A glutamate on a strand of TFB5, a subunit of general transcription and DNA repair factor IIH, here from Eurotiomycetidae, is the landmark of this site. Hydrophobic side chains flank it, and a loop of aspartates follows. The binder is an antibody Fv, numbered sequentially along each chain. Every structure and binding effect described here is computed, not measured.

Target: MPRAVRGVLIECDPSVKAIILKYDEERHDYIVEDLDDDRHLVIKESQLQNLKARLGKELDDKVMQPDESESE

Starting binder: VH: QVQLQQPGAELVKPGASVKLSCKASGYTSDSYSAHWVKQRPGRGLEWIGRIGIAMGFTKYNEKFKSKATLTVDKPSSTAYMQLSSLTSEDSAVYYCARKNWRPPRAFDYWGQGTTVTVSS VL: QAVVTQESALTTSPGETVTLTCRSSTGAVTTSNDANWVQEKPDHLFTGLIGGTSNRVPGVPARFSGSLIGNKAALTITGAQTEDEAIYFCALRYDGPWVFGGGTKLTVL

In silico complex, binder last:
Amino acid sequence: MPRAVRGVLIECDPSVKAIILKYDEERHDYIVEDLDDDRHLVIKESQLQNLKARLGKELDDKVMQPDESESE
Amino acid sequence: QVQLQQPGAELVKPGASVKLSCKASGYTSDSYSAHWVKQRPGRGLEWIGRIGIAMGFTKYNEKFKSKATLTVDKPSSTAYMQLSSLTSEDSAVYYCARKNWRPPRAFDYWGQGTTVTVSS
Amino acid sequence: QAVVTQESALTTSPGETVTLTCRSSTGAVTTSNDANWVQEKPDHLFTGLIGGTSNRVPGVPARFSGSLIGNKAALTITGAQTEDEAIYFCALRYDGPWVFGGGTKLTVL
Repeated sequence: MPRAVRGVLIECDPSVKAIILKYDEERHDYIVEDLDDDRHLVIKESQLQNLKARLGKELDDKVMQPDESESE
Repeated sequence: QVQLQQPGAELVKPGASVKLSCKASGYTSDSYSAHWVKQRPGRGLEWIGRIGIAMGFTKYNEKFKSKATLTVDKPSSTAYMQLSSLTSEDSAVYYCARKNWRPPRAFDYWGQGTTVTVSS
Repeated sequence: QAVVTQESALTTSPGETVTLTCRSSTGAVTTSNDANWVQEKPDHLFTGLIGGTSNRVPGVPARFSGSLIGNKAALTITGAQTEDEAIYFCALRYDGPWVFGGGTKLTVL
């Protein structure tokens, strides 16, 4: 059964691309296509916001910040 | 079994074009790209370019950018390379290979190659 | 642009360990070069062995391993077999383009 997958081409620093590749190894849920270069990936459109949030959290882990909304 | 099927030989005249095919069978994953490689005696292997099976994005070796055009037909799992304005320098064996951008990130399977002979 | 250099020929014997190297003209080989090793046997039979520097392709014998040694990519065959007699190519990626080395003819006597 054919399916359409919407992808968003992103450009990012090589270090950020490496992080995204690492994330994708877990469940293969982010990347539609790797352009086989240092700076580009095609990301599943449906996963873009989740990816952005995960990247943002990883960068914030270098500076401990109180999570005002978290009480879980 | 994964197989990449290429025609064995093409005899073409100078100035003409040829369209080479690479049909994949034995898998349905779209995490692969098709890569094209030229082999001439004494000249080793030259990478020509790649095309992603999922979205069709291409990258070319600058040397081949005006010579080769890569396309893919996703329903048939077939990659194509058109070589234009053929000269004797284009006589070579042309391979397709697949590469996964996920581990092992290897050129794991190769076609048997198409021998292109450009003769007057 | 970049040139990838391999030994032109190496000779080994069955049971011995042999290491093939792959050097980049632009500097040290790193994991970002995504080093690949490919075996060519007679009649244009190409088989991938290693990708991503050290990841063995499924089905490839465990005697084949990939690594970085010094400034080079390396393919090590631990306990060479007579059927390992072949030409071995490395390939390195440079921000898009791939460059193949000239190939090492391995003879197993």

The glutamate is target E33, and the acidic loop carries D36, D37 and D38. Binder residues are marked VH or VL, and all others belong to the target. Each design is compared with its parent, the best design so far.

## Design 1

VH takes F to Y at position 57, and VL takes D to S at position 95. The phenylalanine lies against E33, L35 and V42, while the aspartate touches D38, close to like charges. The predicted interface is plausibly as stable as before, so the parent stays. The tyrosine also reaches L9 and the serine hydrogen-bonds to D38, with no evident net benefit.

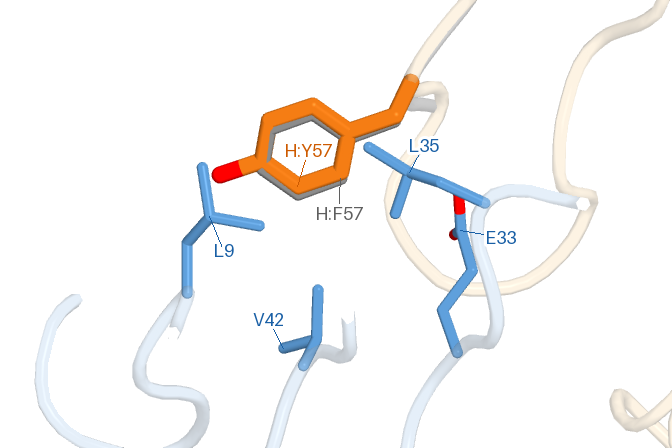
F to Y at VH position 57 beside target L9, E33, L35 and V42, with the old side chain gray, the new one orange and the target blue. Here and below, any dashes link polar atoms that lie close in one sampled model; the discussion ignores those that don't recur across predictions.

## Design 2

The mutation is I to L at VH position 53, a CDR-H2 residue that only grazes E33. As I read the prediction, this is a non-event for binding, and it is not kept. The leucine makes no lasting contact, suggesting a peripheral position.

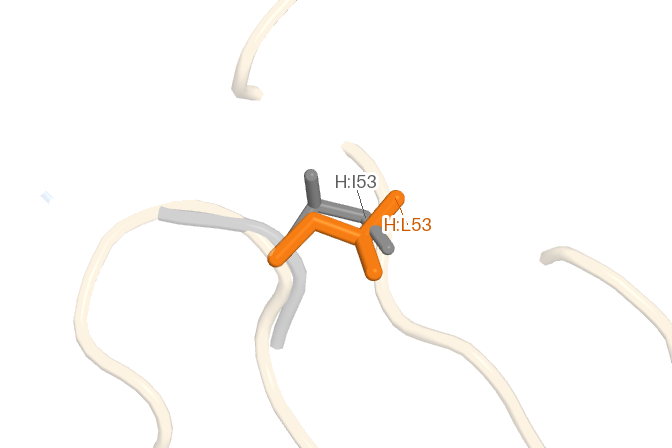
I to L at VH position 53, with no target residue near enough to draw.

## Design 3

F to L at VH position 57 replaces the ring lying over E33, L35 and V42. Predicted binding remains comparable, and the parent stands. Leucine still touches E33 and L35, so a hydrophobic side chain may suffice here without being aromatic.

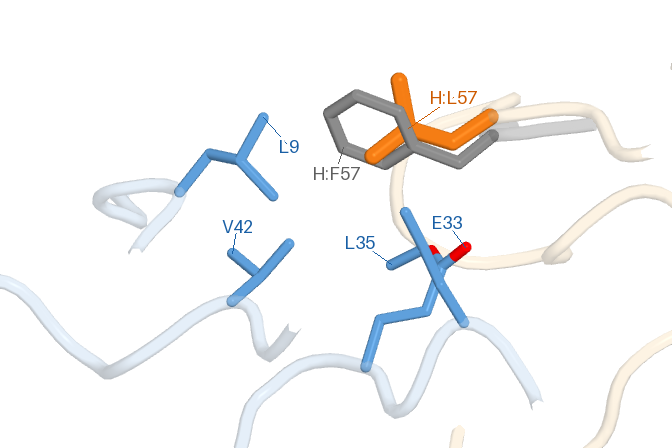
F to L at VH position 57, with target L9, E33, L35 and V42.

## Design 4

W to F at VH position 101 changes the CDR-H3 ring that spans I31 through D34. The modelled interface is plausibly more stable, and this becomes the parent. The phenylalanine touches E33 and D34, and VL R93 gains a hydrogen bond to the D36 backbone. The smaller ring may let the neighboring loops settle more closely.

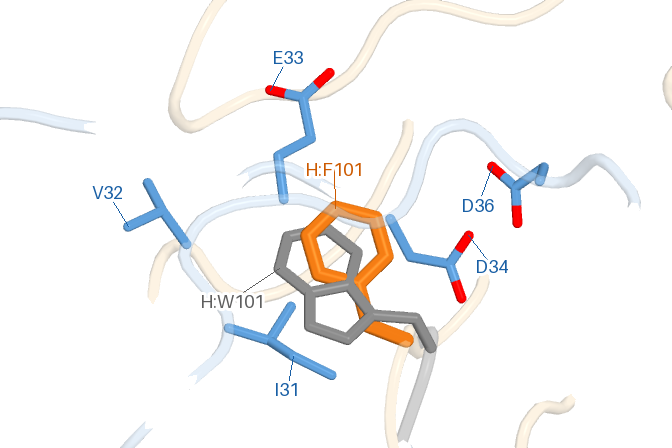
W to F at VH position 101, with target I31 through D34 and D36.

## Design 5

R to G at VH position 50 accompanies D to P at VL position 95. The arginine forms salt bridges with E33 and D36 and hydrogen-bonds to the D34 backbone; the aspartate bonds to the D38 backbone. I read the prediction as a large loss for binding, and both are dropped. Glycine makes no steady contact, and proline merely rests against D38. Removing a cation from between two acids is the likelier cause, though neither mutation is tested alone.

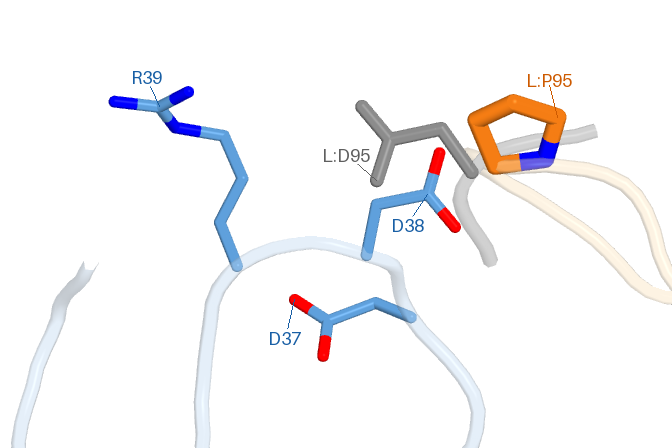
D to P at VL position 95, with target D37, D38 and R39.

## Design 6

VH takes G to T at position 56 and K to R at position 99. The glycine's backbone hydrogen-bonds to E33, and the lysine pairs with D36. Predicted binding improves, and both mutations carry forward. Both interactions persist, and VH F101 now touches V32. Arginine's broad guanidinium may suit the carboxylate better, but the credit belongs to the pair.

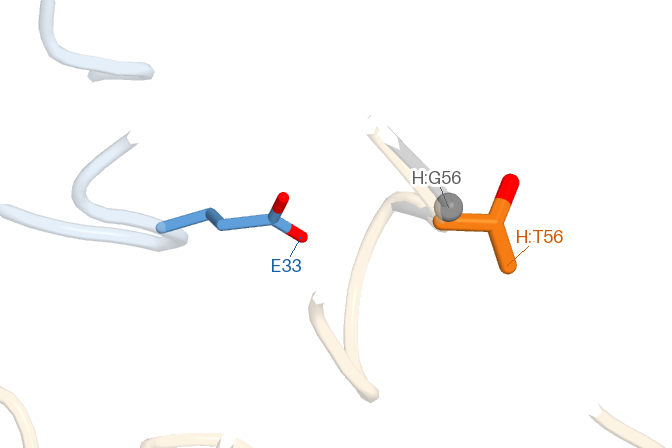
G to T at VH position 56, with target E33.

## Design 7

F to K at VH position 101 comes with R to K at VL position 93. The ring now covers I31 through D34, while the arginine pairs with D38 and bonds to the backbone of D36 and D37. The predicted interface is plausibly far less stable, and the parent stays. No reliable binding pose emerges, so contacts cannot explain the result. Positive charge alone seems insufficient, even against this acidic surface.

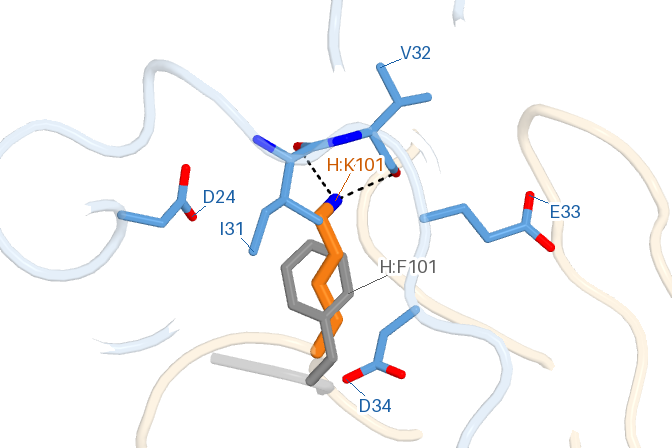
F to K at VH position 101, with target D24 and I31 through D34.

## Design 8

The mutations are F to N at VH position 101, the ring on the strand, and G to Y at VL position 96, whose backbone bonds to that of D36. To my eye the prediction is a heavy loss for binding, so neither is kept. Asparagine touches only D34, tyrosine finds no steady partner, and VH R102 loses its salt bridge with D24. Lost coverage of the strand, added bulk in CDR-L3, or both may be responsible.

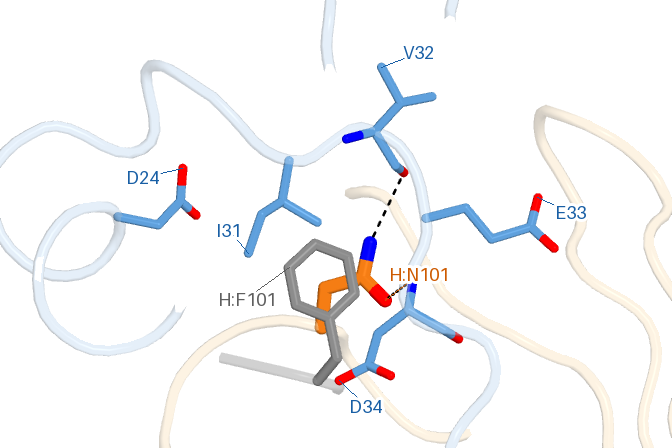
F to N at VH position 101, with target D24 and I31 through D34.

## Design 9

R to K at VH position 99 and F to W at VH position 101 restore the starting residues facing D36 and the strand. Predicted binding deteriorates sharply, and the parent is retained. The restored residues reach the same partners, but VL R93 and VL G96 lose their bonds to the D36 backbone. This mirrors design 4 and suggests that tryptophan hinders the fit of CDR-L3, although lysine may contribute.

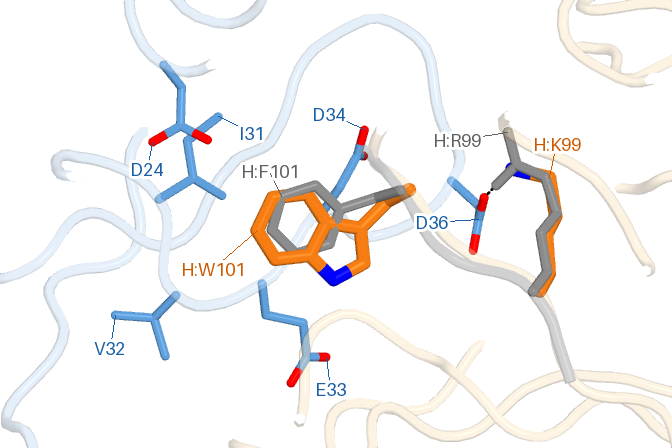
R to K at VH position 99 and F to W at VH position 101, with target D24, I31 through D34 and D36.

## Design 10

M to V at VH position 55 shortens a side chain that lies across V32, E33 and V42. The computed interface is plausibly less stable, so methionine stays. Valine holds only E33, while VH A54 loses V32 and VH F57 loses L9. A long, flexible side chain probably reaches this hydrophobic patch better than a short, branched one.

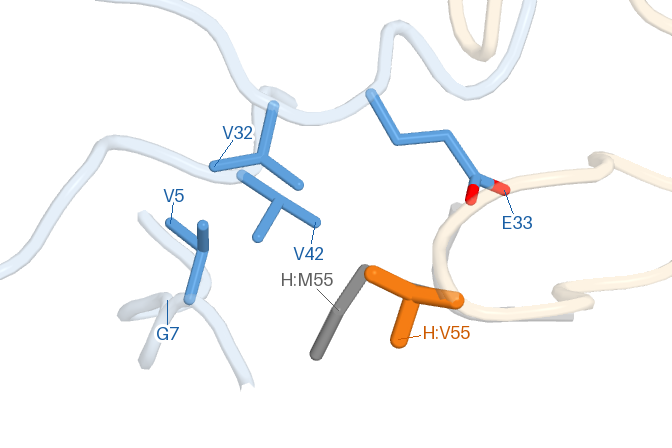
M to V at VH position 55, with target V5, G7, V32, E33 and V42.

## Design 11

H to N at VH position 35, which just brushes D36, joins R to A at VL position 93, which grips D36 through D38. The way I see it, the pair is a large predicted loss for binding, and it is discarded. Neither new residue holds the target, and VH K59 loses its packing against D37. The missing arginine is an obvious suspect, but the histidine may matter too.

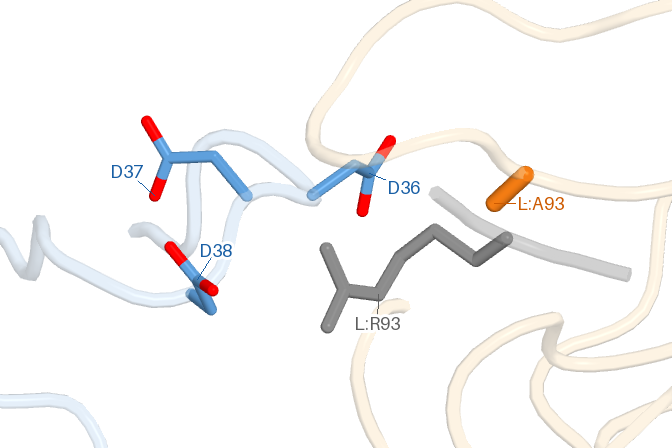
R to A at VL position 93, with target D36, D37 and D38.

## Design 12

VH takes R to K at position 50 and R to Y at position 102. The first arginine bridges E33 and D36; the second pairs with D24 and bonds to the backbone of H28 and I31. Predicted binding deteriorates, and both arginines stay. Lysine keeps the D34 backbone bond and tyrosine rests on H28, but neither forms a salt bridge. A new bridge from VH R105 to E25 apparently fails to compensate.

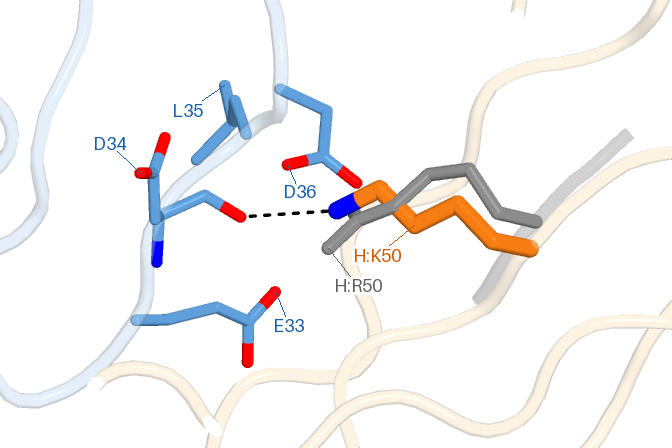
R to K at VH position 50, with target E33 through D36.

## Design 13

H to Q at VH position 35 alters a residue at the fringe of D36. The predicted interface is plausibly less stable, and the parent stands. Glutamine is equally marginal, yet VH A54 loses V32 and VH T56 loses its bond to E33. The same losses appear in design 11, so histidine may support CDR-H2 indirectly.

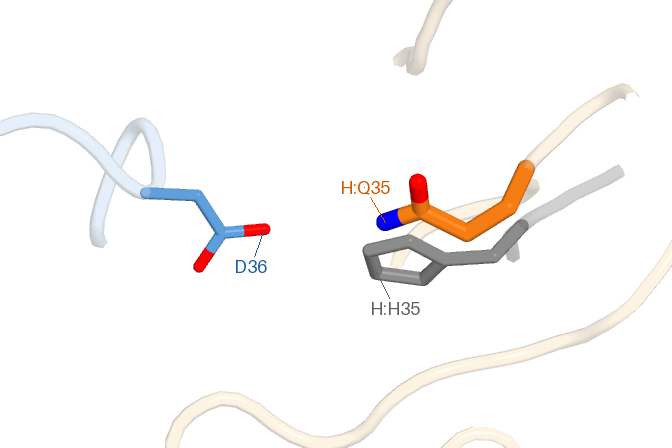
H to Q at VH position 35, with target D36.

## Design 14

D to F at VH position 30, which skims V32, is paired with D to T at VL position 95, beside D37 and D38. I take the prediction as a major loss for binding, and neither is retained. Phenylalanine finds no stable contact, threonine hydrogen-bonds to D38, and CDR-H2 loses packing against L9, V32 and E33. The contacts do not reveal which mutation is responsible.

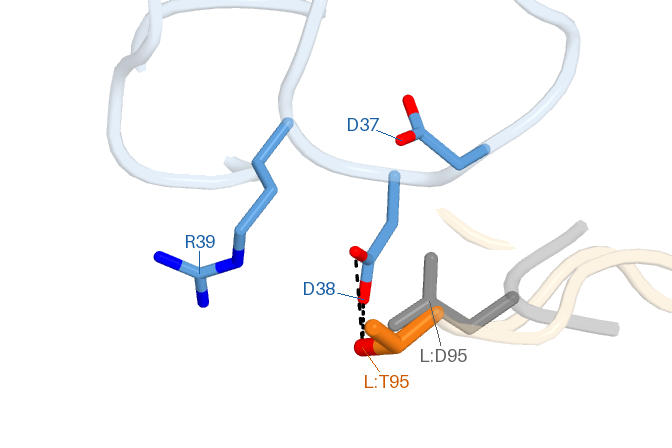
D to T at VL position 95, with target D37, D38 and R39.

## Design 15

VH takes S to H at position 33, lightly touching D36, and M to V at position 55, on the V32 and V42 patch. Predicted binding deteriorates, leaving the parent in place. The histidine hydrogen-bonds to target E33, but VH R50 loses its bridge to that glutamate, and valine again misses the patch. The new bond seems not to repay these losses.

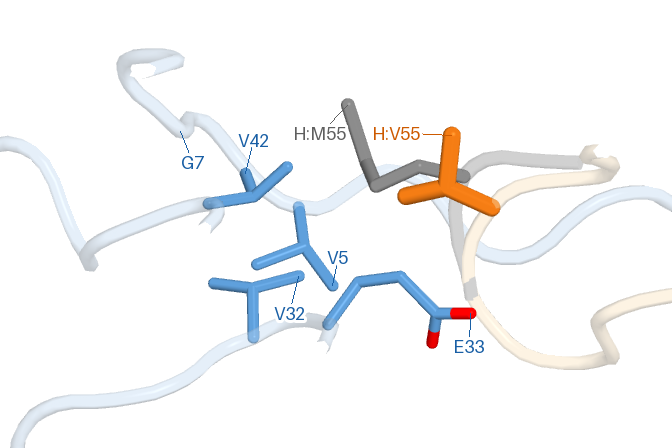
M to V at VH position 55, with target V5, G7, V32, E33 and V42.

## Design 16

F to Y at VH position 57 comes with G to P at VL position 96. The ring touches L9, E33, L35 and V42, and the glycine bonds to the D36 backbone. The modelled interface is plausibly more stable, and both mutations are kept. Tyrosine preserves the ring's contacts. Proline gives up the backbone bond, but VL D95 now rests against D37 and VL P97 against D36. Proline may stiffen CDR-L3 in a useful shape, though its effect is not isolated.

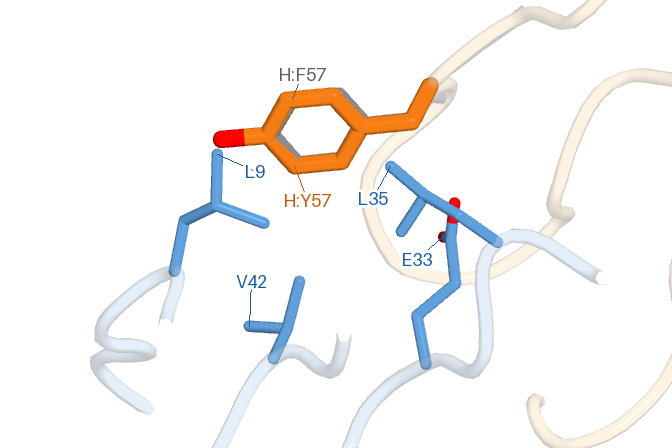
F to Y at VH position 57, with target L9, E33, L35 and V42.

## What the target wants

Design 16 is the best overall, with a confidently modelled interface and predicted binding far better than at the start. It carries VH T56, Y57, R99 and F101, and VL P96.

Final binder: VH: QVQLQQPGAELVKPGASVKLSCKASGYTSDSYSAHWVKQRPGRGLEWIGRIGIAMTYTKYNEKFKSKATLTVDKPSSTAYMQLSSLTSEDSAVYYCARRNFRPPRAFDYWGQGTTVTVSS VL: QAVVTQESALTTSPGETVTLTCRSSTGAVTTSNDANWVQEKPDHLFTGLIGGTSNRVPGVPARFSGSLIGNKAALTITGAQTEDEAIYFCALRYDPPWVFGGGTKLTVL

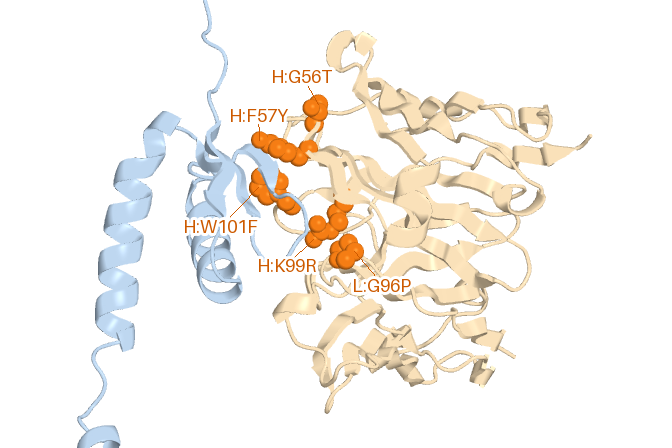
The final complex, with the target pale blue, the binder pale orange and side chains that differ from the start as orange spheres.

The predictions favor arginines that pair with the target's acids, often while bonding to its backbone: VH R50 at E33 and D36, VH R99 at D36, VH R102 at D24, and VL R93 at D38. VH K59 adds a salt bridge to D37. Much of this evidence comes from paired mutations, so individual contributions remain uncertain.

Along the strand, they favor phenylalanine at VH 101, the reach of methionine at VH 55, and a sizable hydrophobic residue at VH 57, while the CDR-H2 backbone hydrogen-bonds to E33. Histidine is preferred at VH 35, and proline suits VL 96 alongside VH Y57.

They disfavor removing the arginines or swapping them for lysine, shortening VH 55 to valine, and placing tryptophan or a polar side chain at VH 101. Replacing VL D95 brings no predicted gain in the combinations tried, despite its acidic neighbors.